Binding a surface on which carboxylates lie beside exposed hydrocarbon poses a double problem: the binder must cover the nonpolar side chains without stripping water from the charges and leaving them unpaired. The target here, an acyl carrier protein from Bacteroidota, offered such a surface along its helices and an adjoining loop, and the binder was a nanobody. All structures and outcomes below were computed with a structural model and, although plausible, have not been checked by experiment.

Target sequence: MERNELLNEFKTRLRPYVTDKEVLEDFDEQTHLTNDLHINSAHVIDVVLDVENAFDILIDDASFEKITTVGSCIDLIIEKTAEKLQ

Starting nanobody: QVQLAESGGGLVQPGGSLRLSCSASGGSTILRGMGWYRQAPGKQRELVASIDSRADGRTNYADSVKGRFTISRDNVEKRVYLEMNNLKPEDTAVYYCNAERLRGDYWGQGTQVTVSS

Predicted starting complex, target first:
Amino acid sequence: MERNELLNEFKTRLRPYVTDKEVLEDFDEQTHLTNDLHINSAHVIDVVLDVENAFDILIDDASFEKITTVGSCIDLIIEKTAEKLQ
Amino acid sequence: QVQLAESGGGLVQPGGSLRLSCSASGGSTILRGMGWYRQAPGKQRELVASIDSRADGRTNYADSVKGRFTISRDNVEKRVYLEMNNLKPEDTAVYYCNAERLRGDYWGQGTQVTVSS
């Protein structure tokens, strides 16, 4: 799956947790989940579980610190997808 | 790997109460939920109660225990509890702690609950 396709799929998984849907239209890899999209920190676990389901990957506690920007989340999805082959 | 340890089982008279505790340790995988299953001799293991890890903390109960059992969790210590009230002889079983992942579950070794006069 191309990086742009991953970005669009991830955007779909974030949408339920974003109150102002217009901020998703200016969404890029530097966009912060909490600072820019205003996702409530209590819902970060919900995002992680939705991503695990959507991409069929396992995310560990150590990876939690990487859930900051859209770009870092895409990098994490790519990393965990590659780990399934090992 | 996540390791689960149960405690709080024992012998109690009908109408009595027990509180089971389960702690999760080890591993770094995010858990989707925790819960309790039970198995009586000669029967299949059945769900008793579960609570998910999502913000809403949804619970699910077997019909046979609704109104008598309450599941709760301690988010800080990765621990789940089962408060069992108005216990009946039919509740006699080995109770197993369960922790759910995307693929596969973790199970405790079980704690015996016996409800008898």

Residues are numbered sequentially along each chain, not by an antibody convention. Every substitution was made in the nanobody, and each design was built on and compared with the current lead, initially the starting sequence.

The first design combined Ser28Gly in CDR1 with Arg101Tyr in CDR3. Ser28 had formed a main-chain hydrogen bond with target Asp61, and Arg101 had rested against target Leu58. Predicted binding was greatly reduced. The nanobody could not be placed reliably, and neither substitution could be blamed alone.

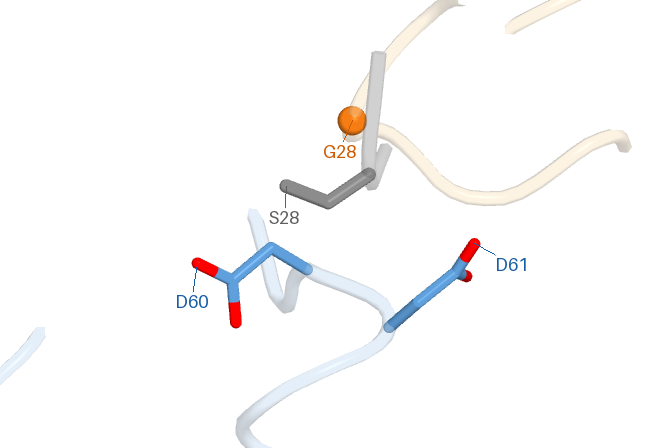
Ser28Gly near target Asp60 and Asp61, with the old side chain in gray, the new residue in orange and target residues in blue. Each close-up shows one of several predicted models, with close polar atoms joined by dashes; only those that persist from model to model count as bonds in the text.

Ser53Arg enlarged a CDR2 residue that only grazed target Ile45. This design was predicted to bind worse. Its position on the target was uncertain, so the contacts offered no explanation.

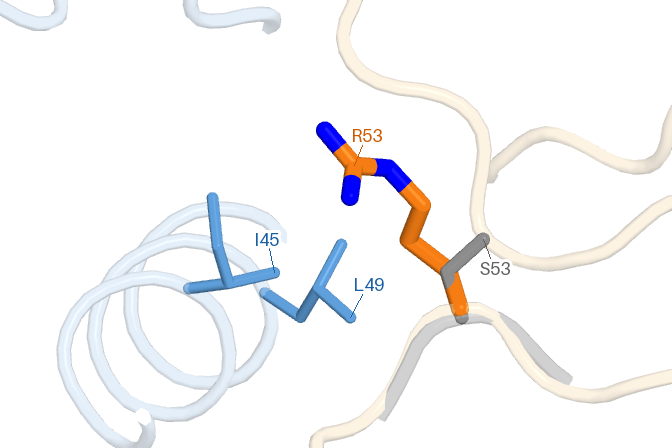
Ser53Arg with target Ile45 and Leu49.

Ser28Gly, at the Asp61 contact, was next paired with Ala55Ser in CDR2, where the alanine backbone had hydrogen-bonded to target Asp46. The predicted effect was positive, and this design became the current lead. Gly28 kept the main-chain bond, which needs no side chain, while Ser55 added a side-chain hydrogen bond to Asp46. A small hydroxyl suits a carboxylate and plausibly contributed, although it was not tested alone.

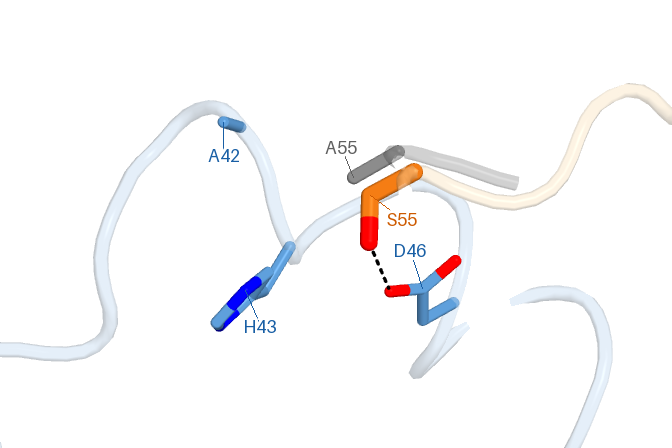
Ala55Ser with target Ala42, His43 and Asp46.

Thr29Glu and Arg32Thr both altered CDR1. Thr29 had brushed target Asp61, whereas Arg32 had formed a salt bridge with target Glu52 and a hydrogen bond with Asn53. The result was a much poorer predicted binder with no dependable pose. Removing a cation and adding an anion probably both worked against this acidic surface.

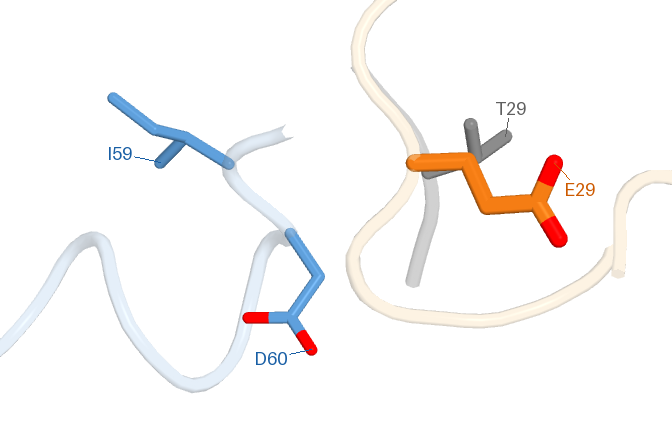
Thr29Glu, overlaid on the earlier pose, near target Ile59 and Asp60.

Thr29Leu with Ser53Arg replaced residues in light contact with target Asp61 and Ile45, respectively. The pair was predicted to impair binding. Leu29 settled against target Leu58 and Arg53 against Ile45, so the added packing did not explain the decline.

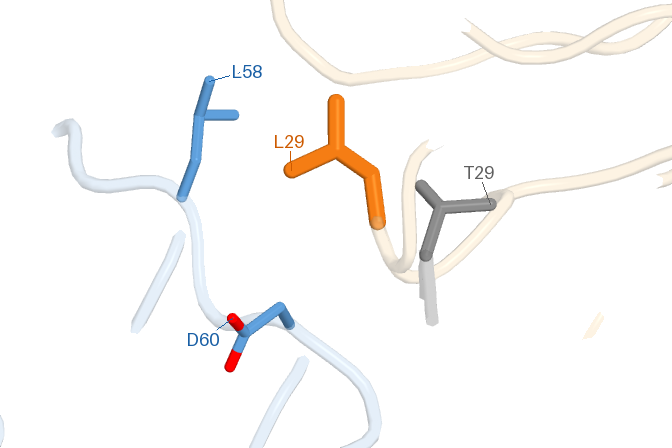
Thr29Leu with target Leu58 and Asp60.

Ser55Glu exchanged the hydroxyl bonded to target Asp46 for a longer, acidic side chain. Predicted binding was reduced, and the pose became uncertain. Ionized glutamate cannot donate the serine's hydrogen bond and would be expected to repel Asp46.

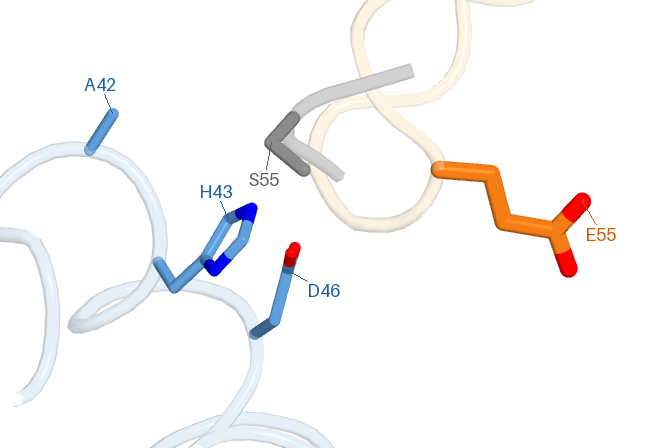
Ser55Glu, overlaid on the earlier pose, with target Ala42, His43 and Asp46.

Arg54His changed a CDR2 residue that lay against target Asp46, hydrogen-bonded to Tyr17 and formed a salt bridge with Asp50. The predicted effect was strongly negative, and no reliable complex emerged. Histidine, shorter and mostly neutral, probably lacked the reach and charge to engage this cluster.

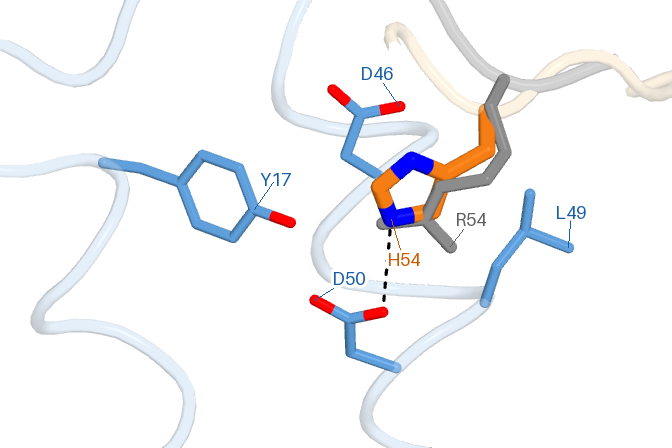
Arg54His with target Tyr17, Asp46, Leu49 and Asp50.

Ile30Met was combined with Ser55Arg. Ile30 in CDR1 had nestled against target Val48 and Asp60, and Ser55 had bonded to Asp46. The design was predicted to bind far worse and had no settled orientation. Flexible methionine may have fitted less well than branched isoleucine, or arginine may have been too bulky despite its complementary charge.

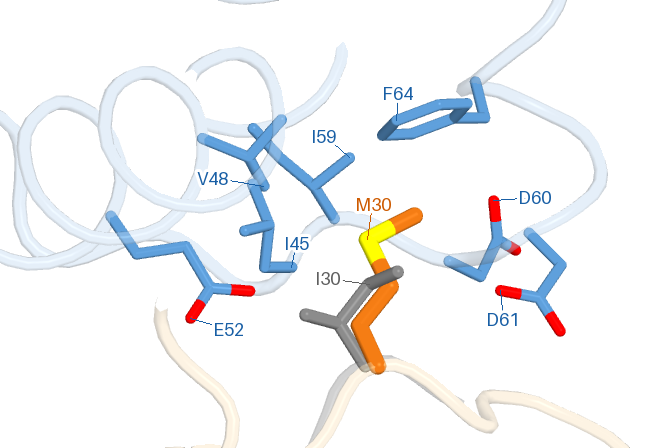
Ile30Met, overlaid on the earlier pose, among target residues including Val48, Ile59, Asp60 and Phe64.

Ile30Ala shortened the same side chain beside Val48 and Asp60, while Arg103His replaced a CDR3 residue salt-bridged to target Asp56. Predicted binding fell sharply, leaving no trustworthy contacts to inspect. Lost nonpolar packing at position 30 was a plausible cause, but this comparison could not separate the substitutions.

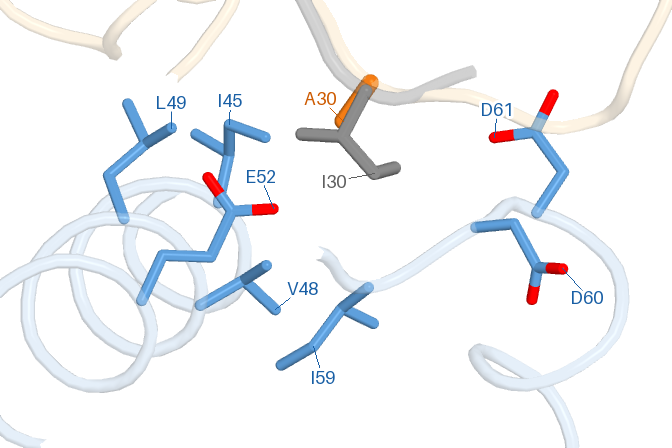
Ile30Ala, overlaid on the earlier pose, among target residues including Ile45, Val48, Ile59 and Asp60.

Gly28Arg and Ser53Ala altered the main-chain partner of target Asp61 and the residue skimming Ile45. This design was a poorer predicted binder. Both contacts survived, and nanobody Arg54 gained packing against target Leu49, so the cause was unclear. Arg28 found no salt bridge despite the nearby aspartates.

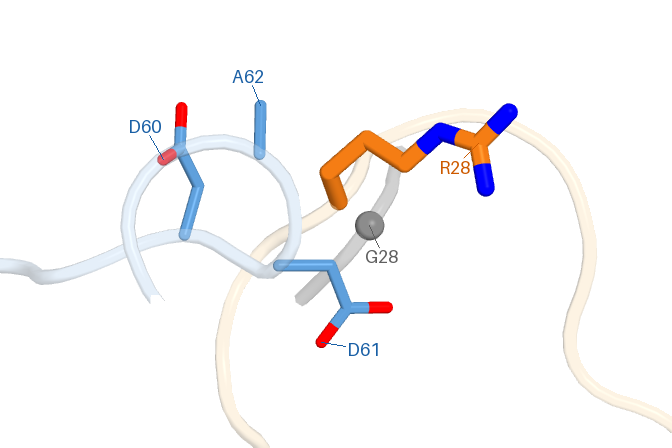
Gly28Arg with target Asp60, Asp61 and Ala62.

Arg54Phe and Arg103Lys replaced the arginine engaging target Tyr17, Asp46 and Asp50 and the one paired with Asp56. Together they were predicted to impair binding severely, and the pose was unresolved. Lysine retained a positive charge, whereas phenylalanine offered neither charge nor a side-chain hydrogen bond, making position 54 the likelier cause.

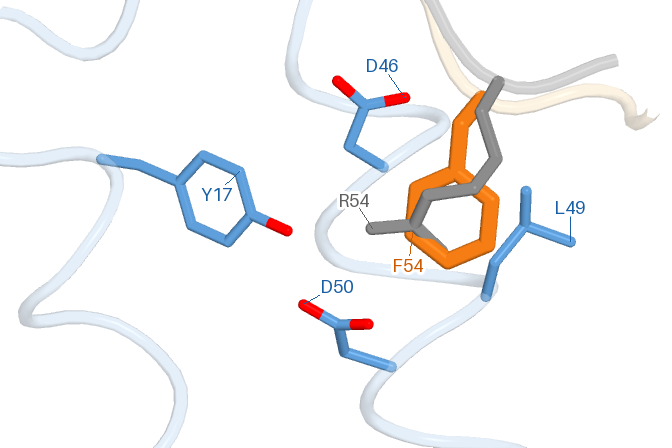
Arg54Phe with target Tyr17, Asp46, Leu49 and Asp50.

Ser53Arg was then combined with Arg103His, changing the slight contact with target Ile45 and the salt bridge to Asp56. Predicted binding was improved, and both substitutions entered the current lead. Arg53 lay against Ile45, and His103 hydrogen-bonded to Asp56. Elsewhere, nanobody Ile30 gained packing against target Ile45 and Ile59, and Arg32 bonded to the backbone of target Leu49. Each substitution had appeared in poorer designs, so the benefit seemed to depend on context, perhaps through a small shift of the whole interface.

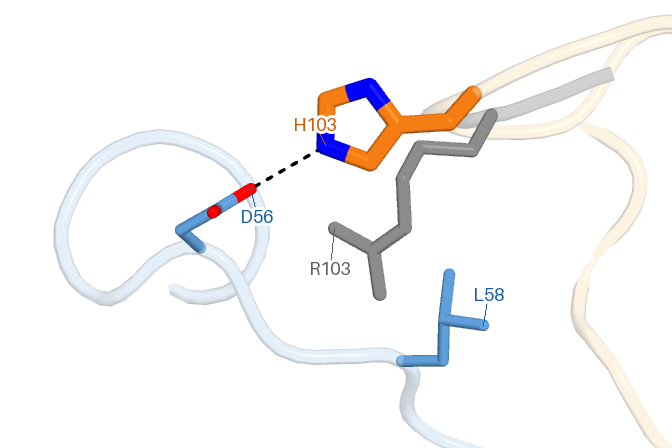
Arg103His with target Asp56 and Leu58.

Leu31Phe in CDR1 and Arg101Ile in CDR3 changed residues with no persistent target contact in the current lead. The design was predicted to bind better, and both were carried forward. Ile101 lightly touched target Leu58, a suitably nonpolar neighbor, while Phe31 made no stable contact. So little new contact hardly explained the gain; an effect on loop shape was possible.

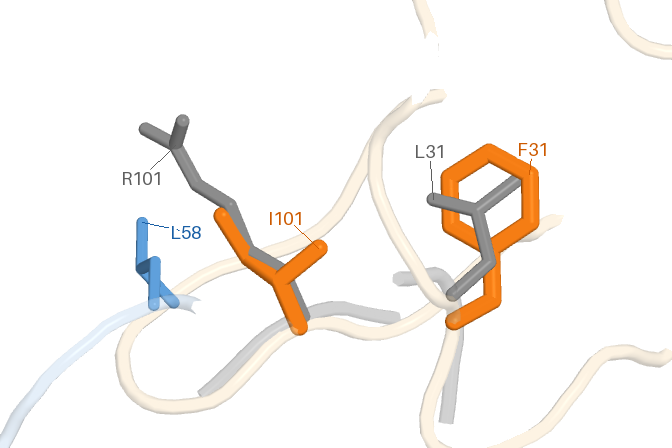
Arg101Ile and Leu31Phe, with target Leu58.

Arg53Lys and Ser55Asp altered the CDR2 residues that leaned on target Ile45 and bonded to Asp46. Predicted binding was much reduced, with no well-defined complex. A carboxylate facing Asp46 was the likely liability, consistent with Ser55Glu, although the lysine could also have contributed.

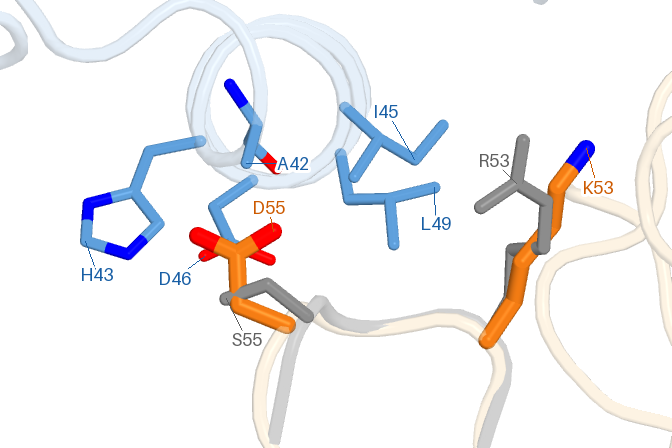
Ser55Asp and Arg53Lys, overlaid on the earlier pose, near target residues including His43, Ile45 and Asp46.

Arg32Thr was paired with Arg54Leu. In the current lead both arginines flanked target Leu49, with Arg32 also engaging Glu52 and Asn53, and Arg54 bridging Asp46 and Asp50. The predicted effect was large and negative, and the nanobody's placement was doubtful. Neither replacement could form a salt bridge, which probably left the helix's carboxylates without partners.

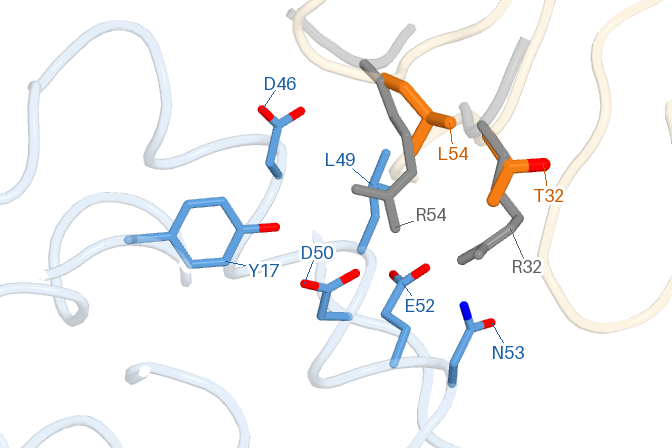
Arg54Leu and Arg32Thr, overlaid on the earlier pose, with target residues including Asp46, Asp50, Glu52 and Asn53.

Asp52Thr removed a charge from a CDR2 position that had no lasting contact with the target. It was predicted to improve binding and joined the current lead. Thr52 made no steady contact either, but nanobody Arg32 regained a bond to the backbone of target Leu49, while Arg54 lost its packing against that residue. Reduced long-range repulsion from the acidic surface, or an adjustment of the loop, may have been responsible.

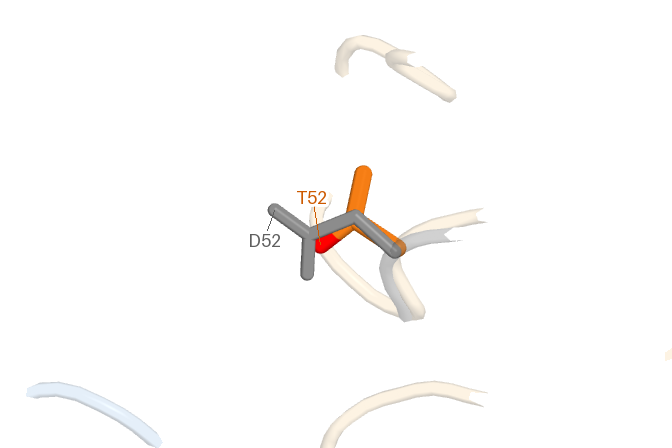
Asp52Thr, with no target residue near enough to be drawn.

Arg54Asn put a short amide in place of the side chain engaging target Tyr17, Asp46 and Asp50. The design was a far poorer predicted binder and lacked a credible pose. Hydrogen-bonding ability apparently could not replace arginine's length and charge.

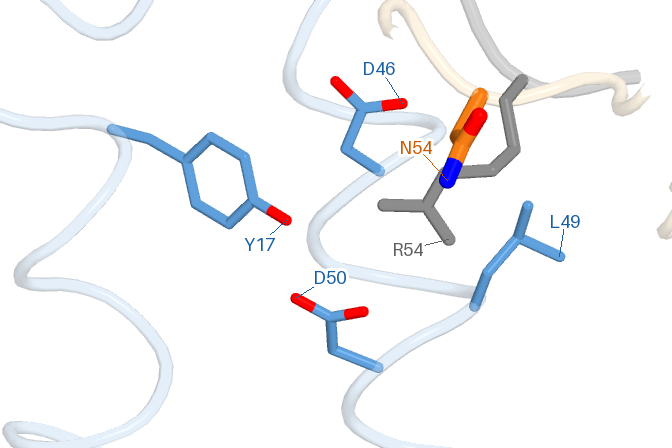
Arg54Asn with target Tyr17, Asp46, Leu49 and Asp50.

The best design overall was therefore the one carrying Ser28Gly, Leu31Phe, Asp52Thr, Ser53Arg, Ala55Ser, Arg101Ile and Arg103His. It was predicted to bind far better than the starting nanobody, and its interface was modelled with confidence.

Final nanobody: QVQLAESGGGLVQPGGSLRLSCSASGGGTIFRGMGWYRQAPGKQRELVASITRRSDGRTNYADSVKGRFTISRDNVEKRVYLEMNNLKPEDTAVYYCNAEILHGDYWGQGTQVTVSS

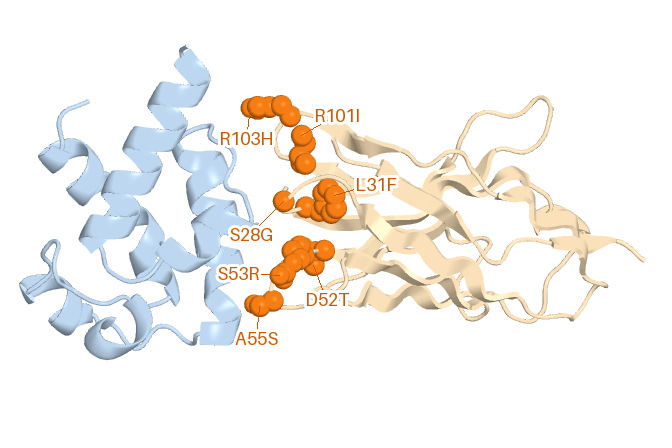
The final complex, with the target in pale blue, the nanobody in pale orange and side chains that differ from the start as orange spheres.

For this target, the predictions favored long cationic side chains placed directly against the helix's carboxylates: nanobody Arg54 against target Asp46, Asp50 and neighboring Tyr17, and Arg32 against Glu52 and Asn53. The evidence was firmest for Arg54, since Arg32 was never changed alone. They also favored a small hydrogen-bond donor at position 55, facing target Asp46, and branched, nonpolar Ile30 against target Ile59 and Phe64, although Ile30 too was varied only in pairs.

Around this core, nanobody Arg53 covered target Ile45, His103 and Leu102 met target Asp56, and the Gly28 backbone and framework Lys78 held target Asp61; Leu102 and Lys78 were never varied. The predictions argued against acidic residues in CDR2, especially at position 55, and against shorter, neutral replacements for Arg54. Extra positive charge or extra packing was not sufficient by itself, and the preferred design matched each part of the surface with a side chain of suitable size and chemistry.